The target is a sigma-70 family RNA polymerase sigma factor from an uncultured Bacteroides species.

Target sequence: MINLILWRCTKKNLSYQDVEKEYEAADLQDFIDKLINELPLRCQEIFNMSRKQNLSYKEIAQSLQISEKTVENQINTALEYLKKNLLLLIAFM

Starting minibinder sequence: QSKKKMIIALANFLLNLIKNVKDDDDDDDDDDDDDDDILEEKKENDGDLQILNVAEEILIALKPKFERFGLKGLWKRIMKAVRKKKRKKRKKAQ

Here is the predicted structure of the unmutated complex.
């Protein structure tokens, strides 16, 4: 059962053969990027600053003029969303 | 098969996820150099521990897949790295 894959592919309007091919050849990074794009924009921004720019929570908080607790909460939100979806991916493997 | 490639990609993702969790692993073992490792870049907040907890939970779920494809050695190496970083973060937090 590949409900997670089918759910993702319905947004692309792909043929059934393209669905299987995309999943088998799919870059895990592309899957993760799509997951991050589903988060609220502020959450995406904070997660990308931490993961892609290697900024500390303190540096992110200073740059965005928000508390470090807020940064931590947004990172945790992104991490939990990724965890849930990756656990589902693993379960369907 | 393509499932093995996905398992390896997940392993690389987890390694990349934990690499930014600083434990000052570039210089020291578990000796008494903790004072040299207390640089402020660690931040010592619970965010780093959450990253490690997420990585561990995903690794636990991956264990049967790693075993099925003959990758148990790789799984053990990654899990050891995660747990070592968690142990260091717990010592500092307490």
């Amino acid at each position: 059962m590949i409900n997670l894959i089918l759910w993702r592919c319905t947004k692309k309007n792909l043929s059934y053969q393209d669905v299987e091919k995309e999943y088998e050849a799919a870059d895990l990074q592309d899957f993760i990027d799509k997951l991050i794009n589903e988060l609220p924009l502020r959450c995406q921004e904070i997660f990308n600053m931490s993961r892609k720019q290697n900024l500390s929570y303190k540096e992110i908080a200073q740059s965005l003029q928000i508390s470090e607790k807020t940064v931590e909460n947004q990172i945790n939100t992104a991490l939990e969303y990724l965890k849930k979806n990756l656990l589902l991916l693993i379960a369907f493997m | 098969q393509s499932k093995k490639k996905m398992i390896i990609a997940l392993a690389n993702f987890l390694l990349n996820l934990i690499k930014n969790v600083k434990d000052d692993d570039d210089d020291d073992d578990d000796d008494d150099d903790d004072d040299d490792d207390i640089l402020e870049e660690k931040k010592e907040n619970d965010g780093d521990l959450q990253i490690l907890n997420v990585a561990e939970e995903i690794l636990i779920a991956l264990k049967p897949k790693f075993e099925r494809f003959g990758l148990k050695g790789l799984w053990k190496r990654i899990m050891k790295a995660v747990r070592k970083k968690k142990r260091k973060k717990r010592k500092k937090a307490q």

All structures and effects described here are model predictions, and none has been tested experimentally.

## Mutant 1: positions 17 and 57

The binder's leucine 17 was changed to glutamate and its glutamate 57 to leucine. Leu17 had hydrogen-bonded through its backbone to the target's Arg51, and Glu57 had formed a salt bridge with the target's Lys83. Incorporating these swaps was predicted to reduce affinity sharply.

Glu17 made a salt bridge with Arg51, but Leu57 only grazed Lys83, and the binder's Asn16 and Asn20 lost their hydrogen bonds to the target. The new charge pair apparently could not repay these losses, and the starting design was kept.

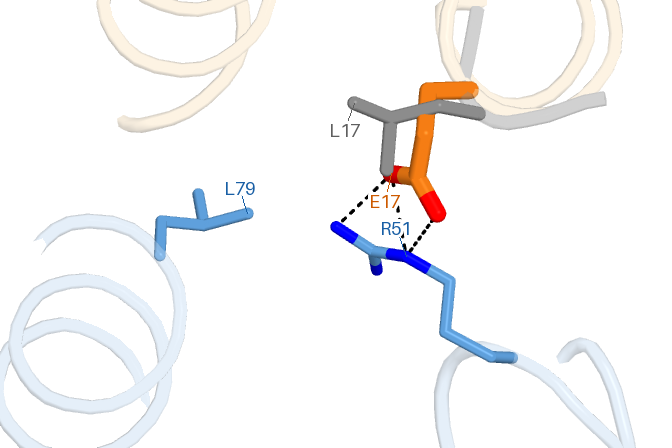
Leucine 17 to glutamate beside Arg51 and Leu79, with the old side chain gray, the new one orange and the target's residues blue. These views use one predicted model apiece and draw its polar contacts as dashes; the description keeps to bonds found in a majority of the models.

## Mutant 2: positions 3 and 13

In the binder's first helix, lysine 3 became methionine and phenylalanine 13 became valine. Lys3 had rested on the target's Met93, and Phe13 on its Ile32 and Leu86. After these swaps, the binder was expected to bind more loosely.

Met3 kept the Met93 contact, while Val13 touched Leu28 and Ile32 but no longer Leu86. Valine may have been too small to replace a ring on this hydrophobic patch.

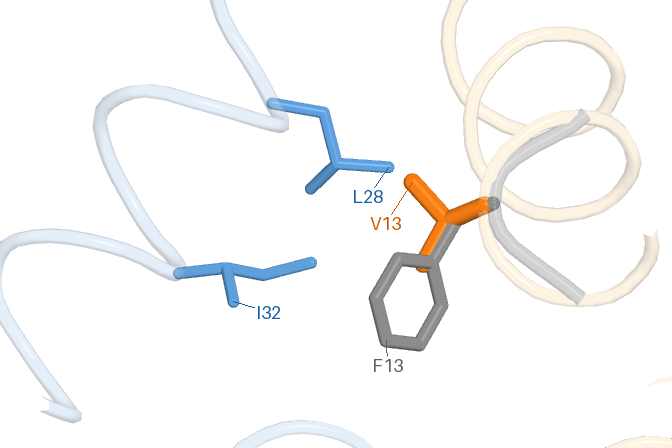
Phenylalanine 13 to valine near target Leu28 and Ile32, with the old binder laid onto the new pose.

## Mutant 3: positions 3 and 46

The swaps were lysine 3 to serine and aspartate 46 to asparagine. Lys3 had lain against the target's Met93, while Asp46, in the second helix, had just brushed its Glu72. Given these swaps, the variant was expected to roughly equal the best design so far in binding.

Both new residues touched those same partners only lightly. Neither the long side chain at 3 nor the charge at 46 seemed essential, and the swaps were not kept.

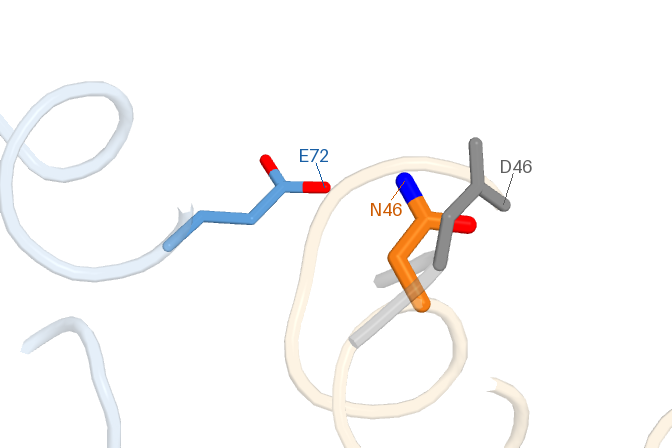
Aspartate 46 to asparagine near target Glu72, with the old binder laid onto the new pose.

## Mutant 4: positions 2 and 54

Serine 2 was changed to histidine and valine 54 to aspartate. Ser2 had skimmed the target's Glu24, and Val54 had packed against its Lys83. For this variant, predicted binding was weaker than that of the best design so far.

His2 found no steady partner. Asp54 formed a salt bridge with Lys83 but sat close to the target's Glu80, and the binder's Leu17 and Asn20 lost their hydrogen bonds. Repulsion from Glu80 and the cost of shielding a charge from water may have outweighed the bridge.

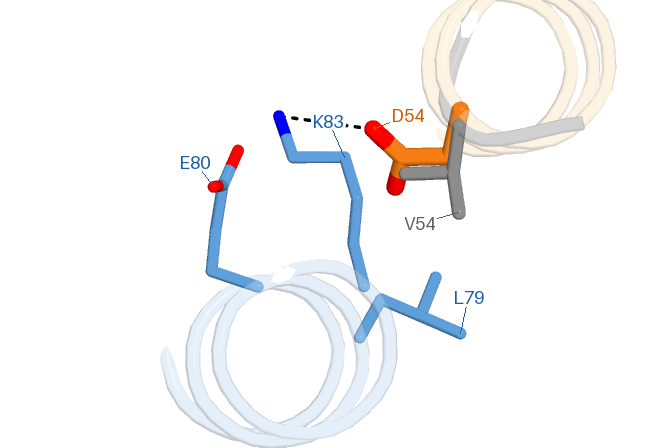
Valine 54 to aspartate among target Leu79, Glu80 and Lys83, with the old binder laid onto the new pose.

## Mutant 5: positions 13 and 20

Phenylalanine 13, which lay on the target's Ile32 and Leu86, became methionine. Asparagine 20, a loop residue hydrogen-bonded to the target's Asn54, became phenylalanine. With the binder modified this way, its predicted affinity fell.

Met13 retained both partners and added Leu28, but Phe20 barely reached Arg51. The Asn54 hydrogen bond disappeared, as did the binder's backbone bonds to Arg51. Either the lost polar contacts or the missing ring at 13 could have been responsible.

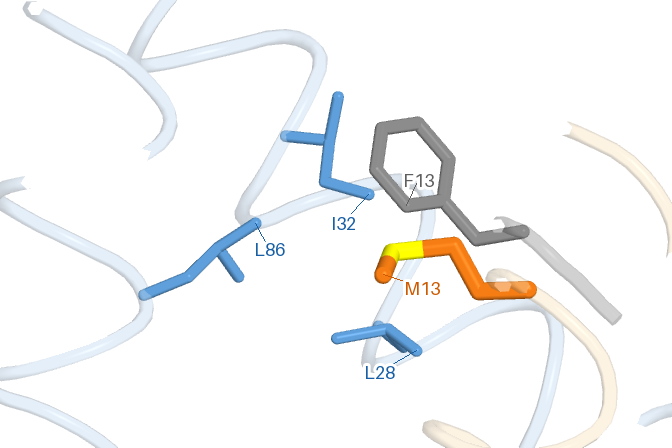
Phenylalanine 13 to methionine against target Leu28, Ile32 and Leu86.

## Mutant 6: positions 17 and 43

Leucine 17, whose backbone bonded to the target's Arg51, was changed to asparagine, and lysine 43, which had no steady partner, to methionine. Against the best design so far, this variant lost on predicted affinity.

Asn17 hydrogen-bonded to Arg51, and Met43 stayed free of the target. The first helix's packing changed, with Met6 and Ala9 leaving the target's Leu28 and Phe13 trading Leu86 for Leu28. Together with mutant 1, this hinted that a polar side chain suited position 17 poorly.

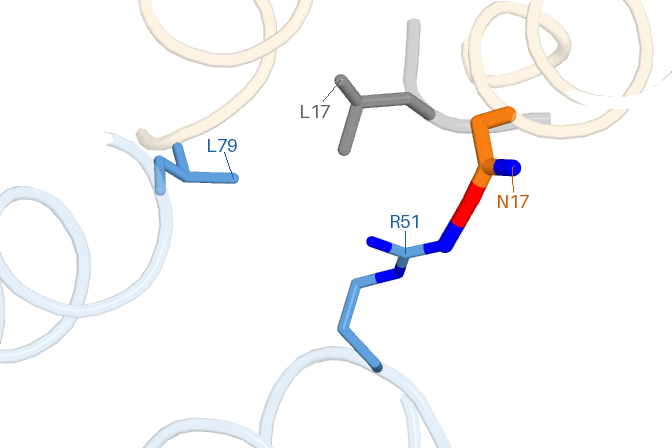
Leucine 17 to asparagine beside target Arg51 and Leu79.

## Mutant 7: positions 9 and 13

Alanine 9 became isoleucine and phenylalanine 13 became valine. Ala9 had sat against the target's Leu28, and Phe13 against its Ile32 and Leu86. Incorporating the pair was predicted to reduce affinity greatly.

Both new residues touched Leu28, and Val13 also met Ile32, but the binder shifted on the target and its Asn16 and Asn20 lost their hydrogen bonds. The drop exceeded that of mutant 2, which also carried Val13, so extra bulk at 9 may have displaced the helix.

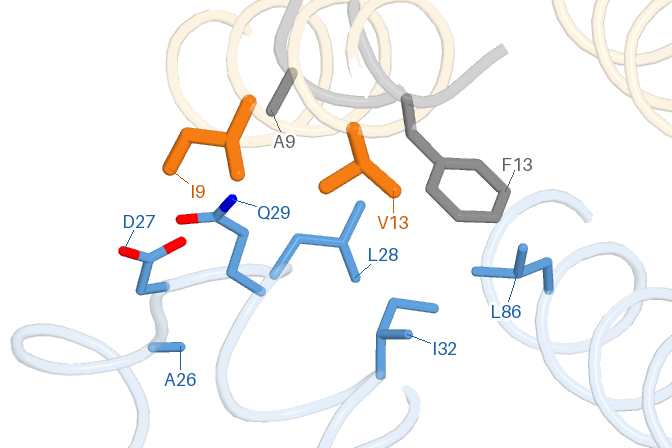
Alanine 9 to isoleucine and phenylalanine 13 to valine near target Leu28, Ile32 and Leu86.

## Mutant 8: positions 2 and 50

The swaps were serine 2 to proline and glutamine 50 to phenylalanine. Ser2 had grazed the target's Glu24, while Gln50 had packed on its Asn76 and hydrogen-bonded to its Glu80. After these swaps, the binder was predicted to bind tighter.

Pro2 made no steady contact, whereas Phe50 spread across Asn76, Leu79 and Glu80. A broad ring plausibly gained more from covering this helix face than the hydrogen bond had supplied, though proline's share was not separated. Both swaps were carried forward.

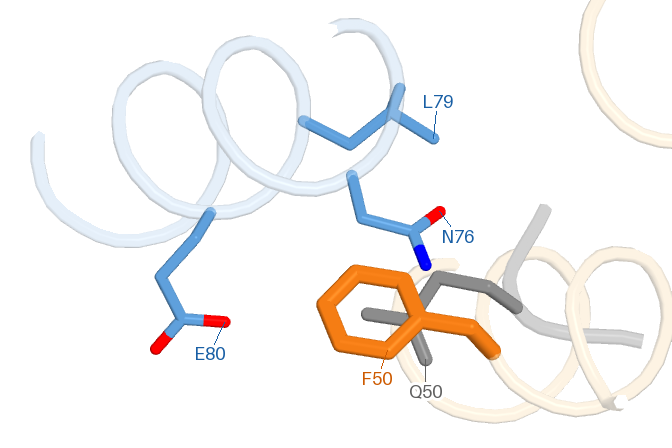
Glutamine 50 to phenylalanine over target Asn76, Leu79 and Glu80.

## Mutant 9: positions 50 and 54

Phenylalanine 50, lying across the target's Asn76, Leu79 and Glu80, went back to glutamine, and valine 54, against its Lys83, became isoleucine. Given these swaps, the variant was expected to fall short of the best design so far in binding.

Gln50 recovered the Glu80 hydrogen bond but not the ring's packing, while Ile54 reached Leu79 as well as Lys83. Since Pro2 was still present, the result supported a role for the ring, although Ile54 might also have hurt.

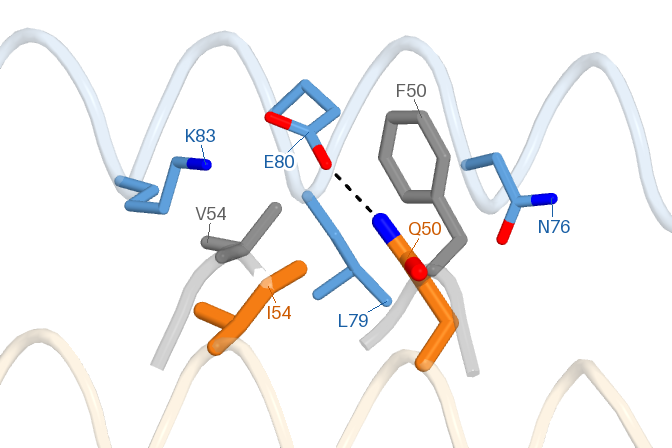
Phenylalanine 50 to glutamine and valine 54 to isoleucine beside target Asn76, Leu79, Glu80 and Lys83.

## Mutant 10: positions 10 and 58

Leucine 10 and isoleucine 58 were each changed to valine. Leu10 had touched the target's Leu28, Ile90 and Met93, and Ile58 its Lys83. For this variant, expected binding was on par with the best design so far.

Val10 held only Leu28 and Val58 made glancing contacts, while the binder's Leu17 gained packing on the target's Leu79. Smaller hydrophobic residues appeared tolerable here, but were not adopted.

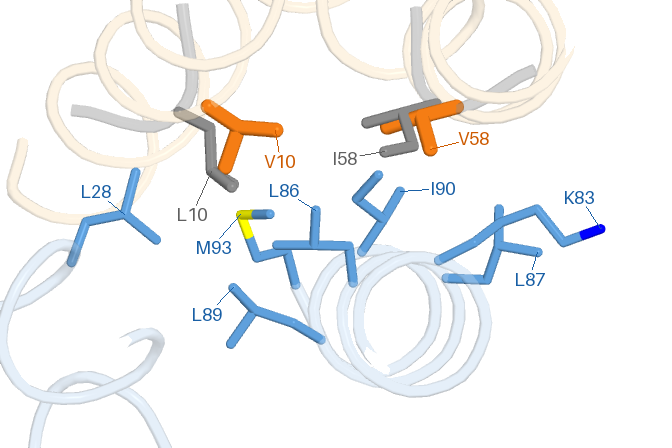
Leucine 10 and isoleucine 58 to valine near target Leu28, Lys83, Ile90 and Met93.

## Mutant 11: positions 43 and 46

Lysine 43 became isoleucine and aspartate 46 became glutamate. Lys43 had lacked a steady partner, and Asp46 had only brushed the target's Glu72. Through these swaps, the binder's predicted affinity rose.

Ile43 packed against the target's Glu68 and Glu72, and Glu46 formed a salt bridge with its Lys69 despite lying near Glu72. Glutamate's extra reach and isoleucine's fit against the carbon portions of the acidic side chains could both have helped. The pair was carried forward.

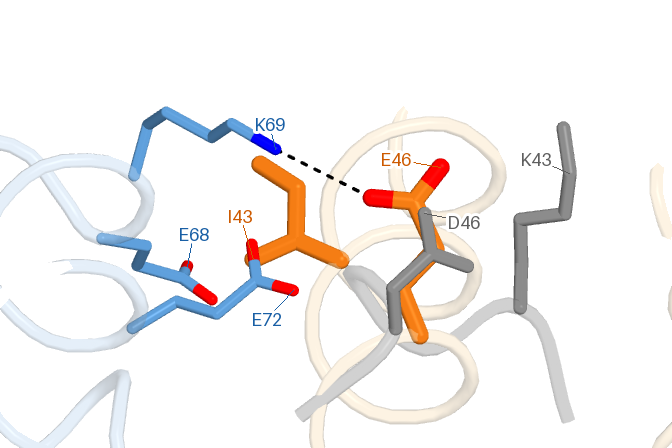
Lysine 43 to isoleucine and aspartate 46 to glutamate near target Glu68, Lys69 and Glu72, with the old binder laid onto the new pose.

## Mutant 12: positions 13 and 51

Phenylalanine 13 was changed to tyrosine and isoleucine 51 to leucine. Phe13 had contacted the target's Ile32 and Leu86, while Ile51 had lightly touched its Tyr57 and Leu79. Against the best design so far, the variant about tied on predicted affinity.

Tyr13 kept Ile32 but not Leu86, and Leu51 settled on Leu79. Alongside the valine and methionine mutants, this suggested that a ring at 13 mattered more than the Leu86 contact itself. Neither swap was kept.

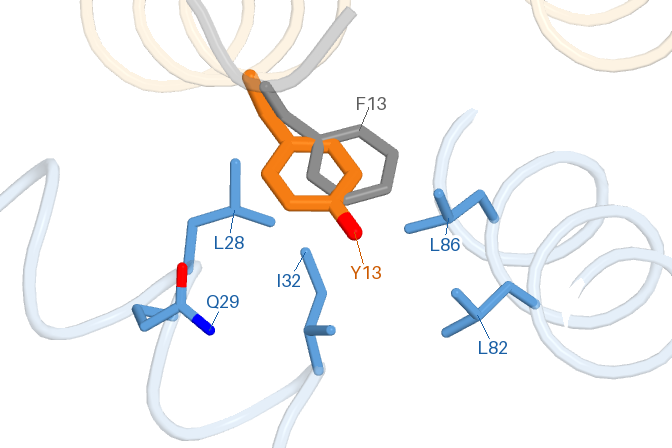
Phenylalanine 13 to tyrosine near target Leu28, Ile32 and Leu86.

## Mutant 13: positions 7 and 12

Isoleucine 7, which packed on the target's Met93, became valine, and asparagine 12, which skimmed its Leu4, became serine. Incorporating these swaps was not predicted to alter affinity appreciably.

Val7 barely reached Met93, and Ser12 had no steady contact. Both original contacts were probably peripheral, and the design stayed as it was.

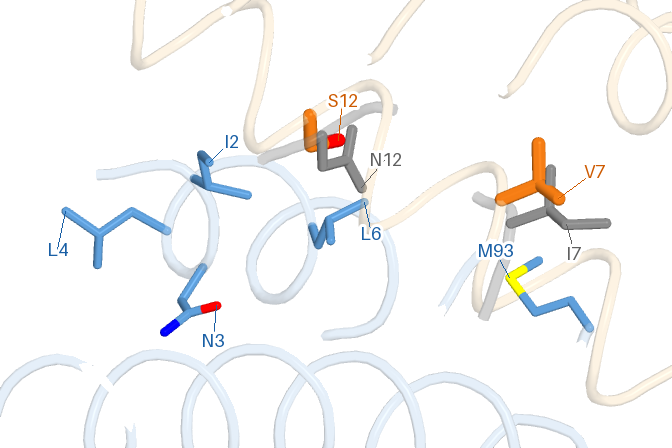
Isoleucine 7 to valine and asparagine 12 to serine near target Leu4 and Met93.

## Mutant 14: positions 15 and 77

The swaps were leucine 15 to methionine and, in the third helix, arginine 77 to lysine. Neither residue had touched the target steadily. After these swaps, the binder was expected to bind as before.

The replacements also stayed out of the interface. The binder's Lys5 lost its salt bridge to the target's Glu20 at no evident cost, and the mutant was set aside.

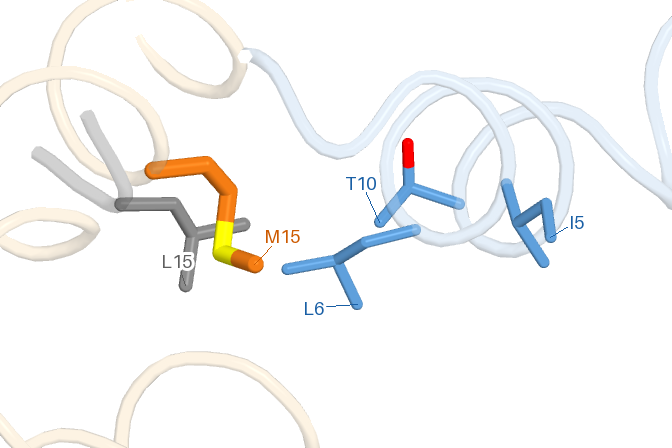
Leucine 15 to methionine, with target Ile5, Leu6 and Thr10.

## Mutant 15: positions 5 and 12

Lysine 5 became glutamate and asparagine 12 became aspartate. Lys5 had packed on the target's Glu20 and Glu24, forming a salt bridge with Glu20, and Asn12 had grazed its Leu4. Given these swaps, the variant was expected to match the best design so far in binding.

Neither new residue contacted the target steadily, and neither was kept. The salt bridge seemed dispensable, perhaps because water competes well for charges at an interface's edge.

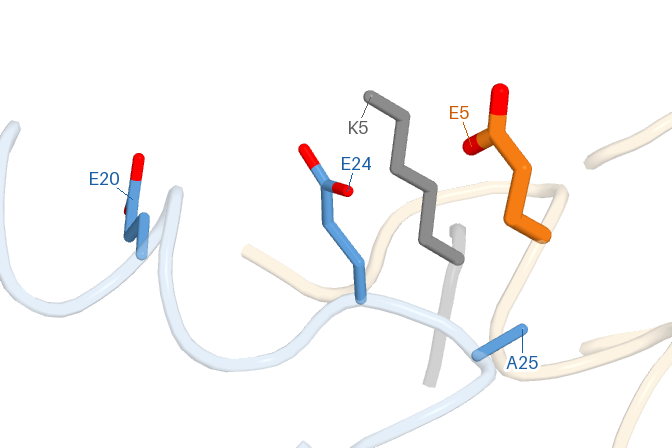
Lysine 5 to glutamate near target Glu20, Glu24 and Ala25.

## Mutant 16: positions 20 and 50

Asparagine 20 and phenylalanine 50 were both changed to leucine. In the best design so far, Asn20 had lightly touched the target's Asn54, and Phe50 had covered its Asn76 and Leu79. For this variant, predicted binding was far weaker.

Leu20 packed on the target's Arg51, while Leu50 kept Asn76 but lost Leu79. The result fitted a preference for a ring at 50, though a nonpolar residue at 20 had also accompanied the decline in mutant 5.

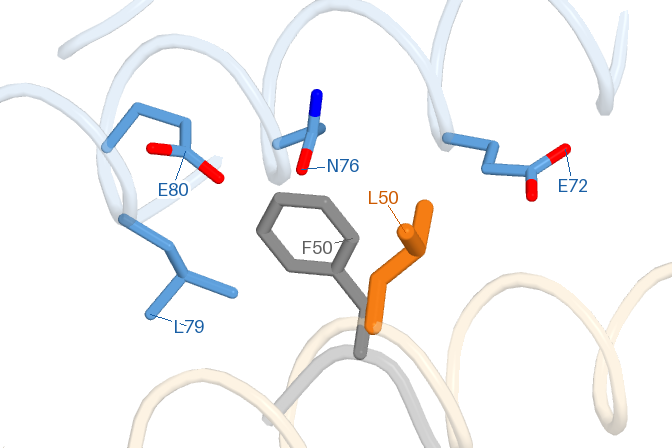
Phenylalanine 50 to leucine near target Asn76, Leu79 and Glu80.

## Mutant 17: positions 40 and 44

Glutamate 40 became serine and glutamate 44 became glutamine. Glu40 had formed a salt bridge with the target's Lys58 while sitting close to its Glu68, and Glu44 had brushed its Ser56 and Tyr57. With these modifications, predicted affinity rose.

Ser40 hydrogen-bonded to Glu68, and Gln44 packed on Tyr57 and bonded to its backbone. The binder's Asp37 took over the Lys58 salt bridge. Replacing repulsion with hydrogen bonds, while keeping a partner for Lys58, probably explained the gain. Both swaps were carried forward.

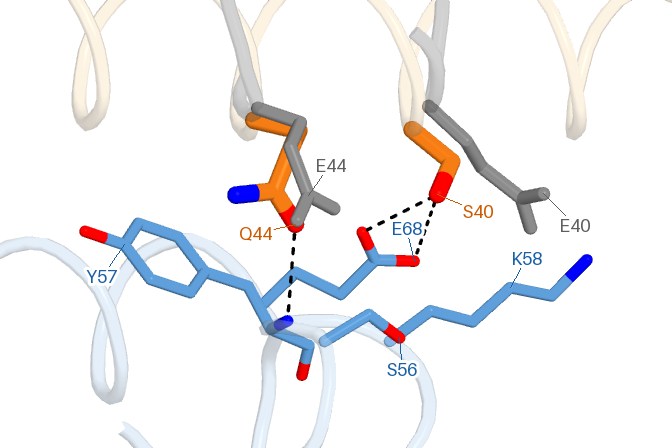
Glutamate 40 to serine and glutamate 44 to glutamine beside target Ser56, Tyr57, Lys58 and Glu68.

## Mutant 18: positions 8 and 17

Isoleucine 8, which had no steady partner, was changed to glutamate, and leucine 17, backbone-bonded to the target's Arg51, to methionine. Against the best design so far, the variant roughly tied on predicted affinity.

Glu8 stayed clear of the target, and Met17 preserved the backbone bond. The binder's Asn16 and Asn20 lost their hydrogen bonds, so those losses alone may not explain earlier declines. Position 17 seemed to accept another nonpolar residue, but the swaps were not kept.

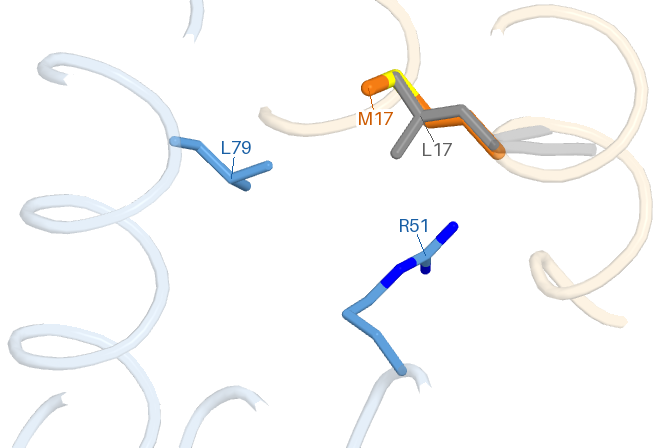
Leucine 17 to methionine beside target Arg51 and Leu79.

## Mutant 19: positions 7 and 20

Isoleucine 7 became valine and asparagine 20 became glutamine. Ile7 had packed on the target's Met93, and Asn20 had hydrogen-bonded to its Asn54. Incorporating these swaps was predicted to leave affinity about the same.

Val7 again only grazed Met93, while Gln20 bonded to the target's Ser50 and Arg51 instead of Asn54. One set of polar contacts apparently substituted for another, and neither swap was adopted.

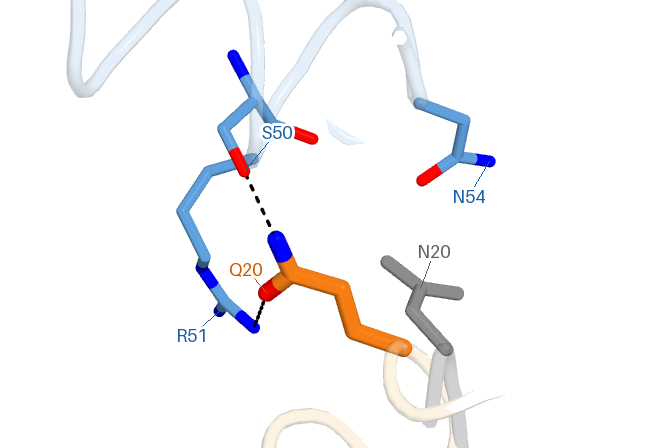
Asparagine 20 to glutamine near target Ser50, Arg51 and Asn54.

## The best design and what the target favors

Mutant 17 was the best overall, with a confidently modelled interface and predicted binding far better than the starting design's. It carried Pro2, Ser40, Ile43, Gln44, Glu46 and Phe50.

Final sequence: QPKKKMIIALANFLLNLIKNVKDDDDDDDDDDDDDDDILSEKIQNEGDLFILNVAEEILIALKPKFERFGLKGLWKRIMKAVRKKKRKKRKKAQ

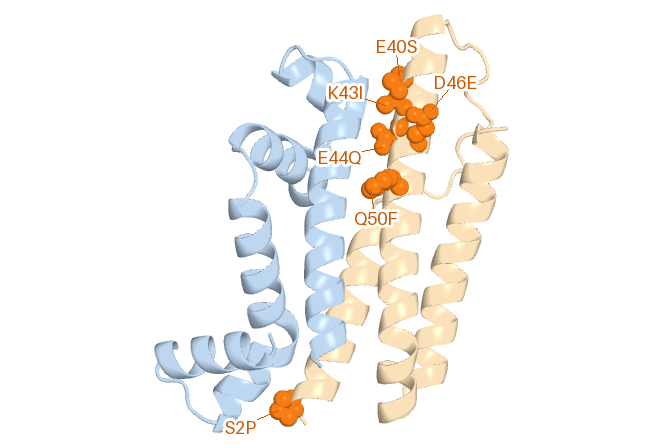
The final complex, with the target pale blue, the binder pale orange and the side chains that differ from the start as orange spheres.

Because swaps came in pairs, individual preferences remained inferences. In the binder's first helix, the predictions favored an aromatic residue at 13 against the target's Ile32, a small one at 9 against its Leu28, and a nonpolar one at 17, whose backbone met its Arg51. A polar amide suited loop position 20, while positions 3, 7 and 10 tolerated shorter side chains.

In the second helix, they favored phenylalanine at 50 over the target's Asn76 and Leu79, with valine at 54 and glutamate at 57 against its Lys83. Neutral hydrogen-bonding residues at 40 and 44 suited the target's Glu68 and Tyr57, isoleucine at 43 lay on its Glu68 and Glu72, and acids at 37 and 46 paired with its Lys58 and Lys69. The binder's Ala61, Leu62 and Lys65 covered the target's Ile90 but were never varied.

The predictions argued against removing the rings at 13 and 50, adding bulk at 9, making 17 polar or 20 hydrophobic, and placing acids at 40 or 54, where a salt bridge came with a like-charged neighbor on the target.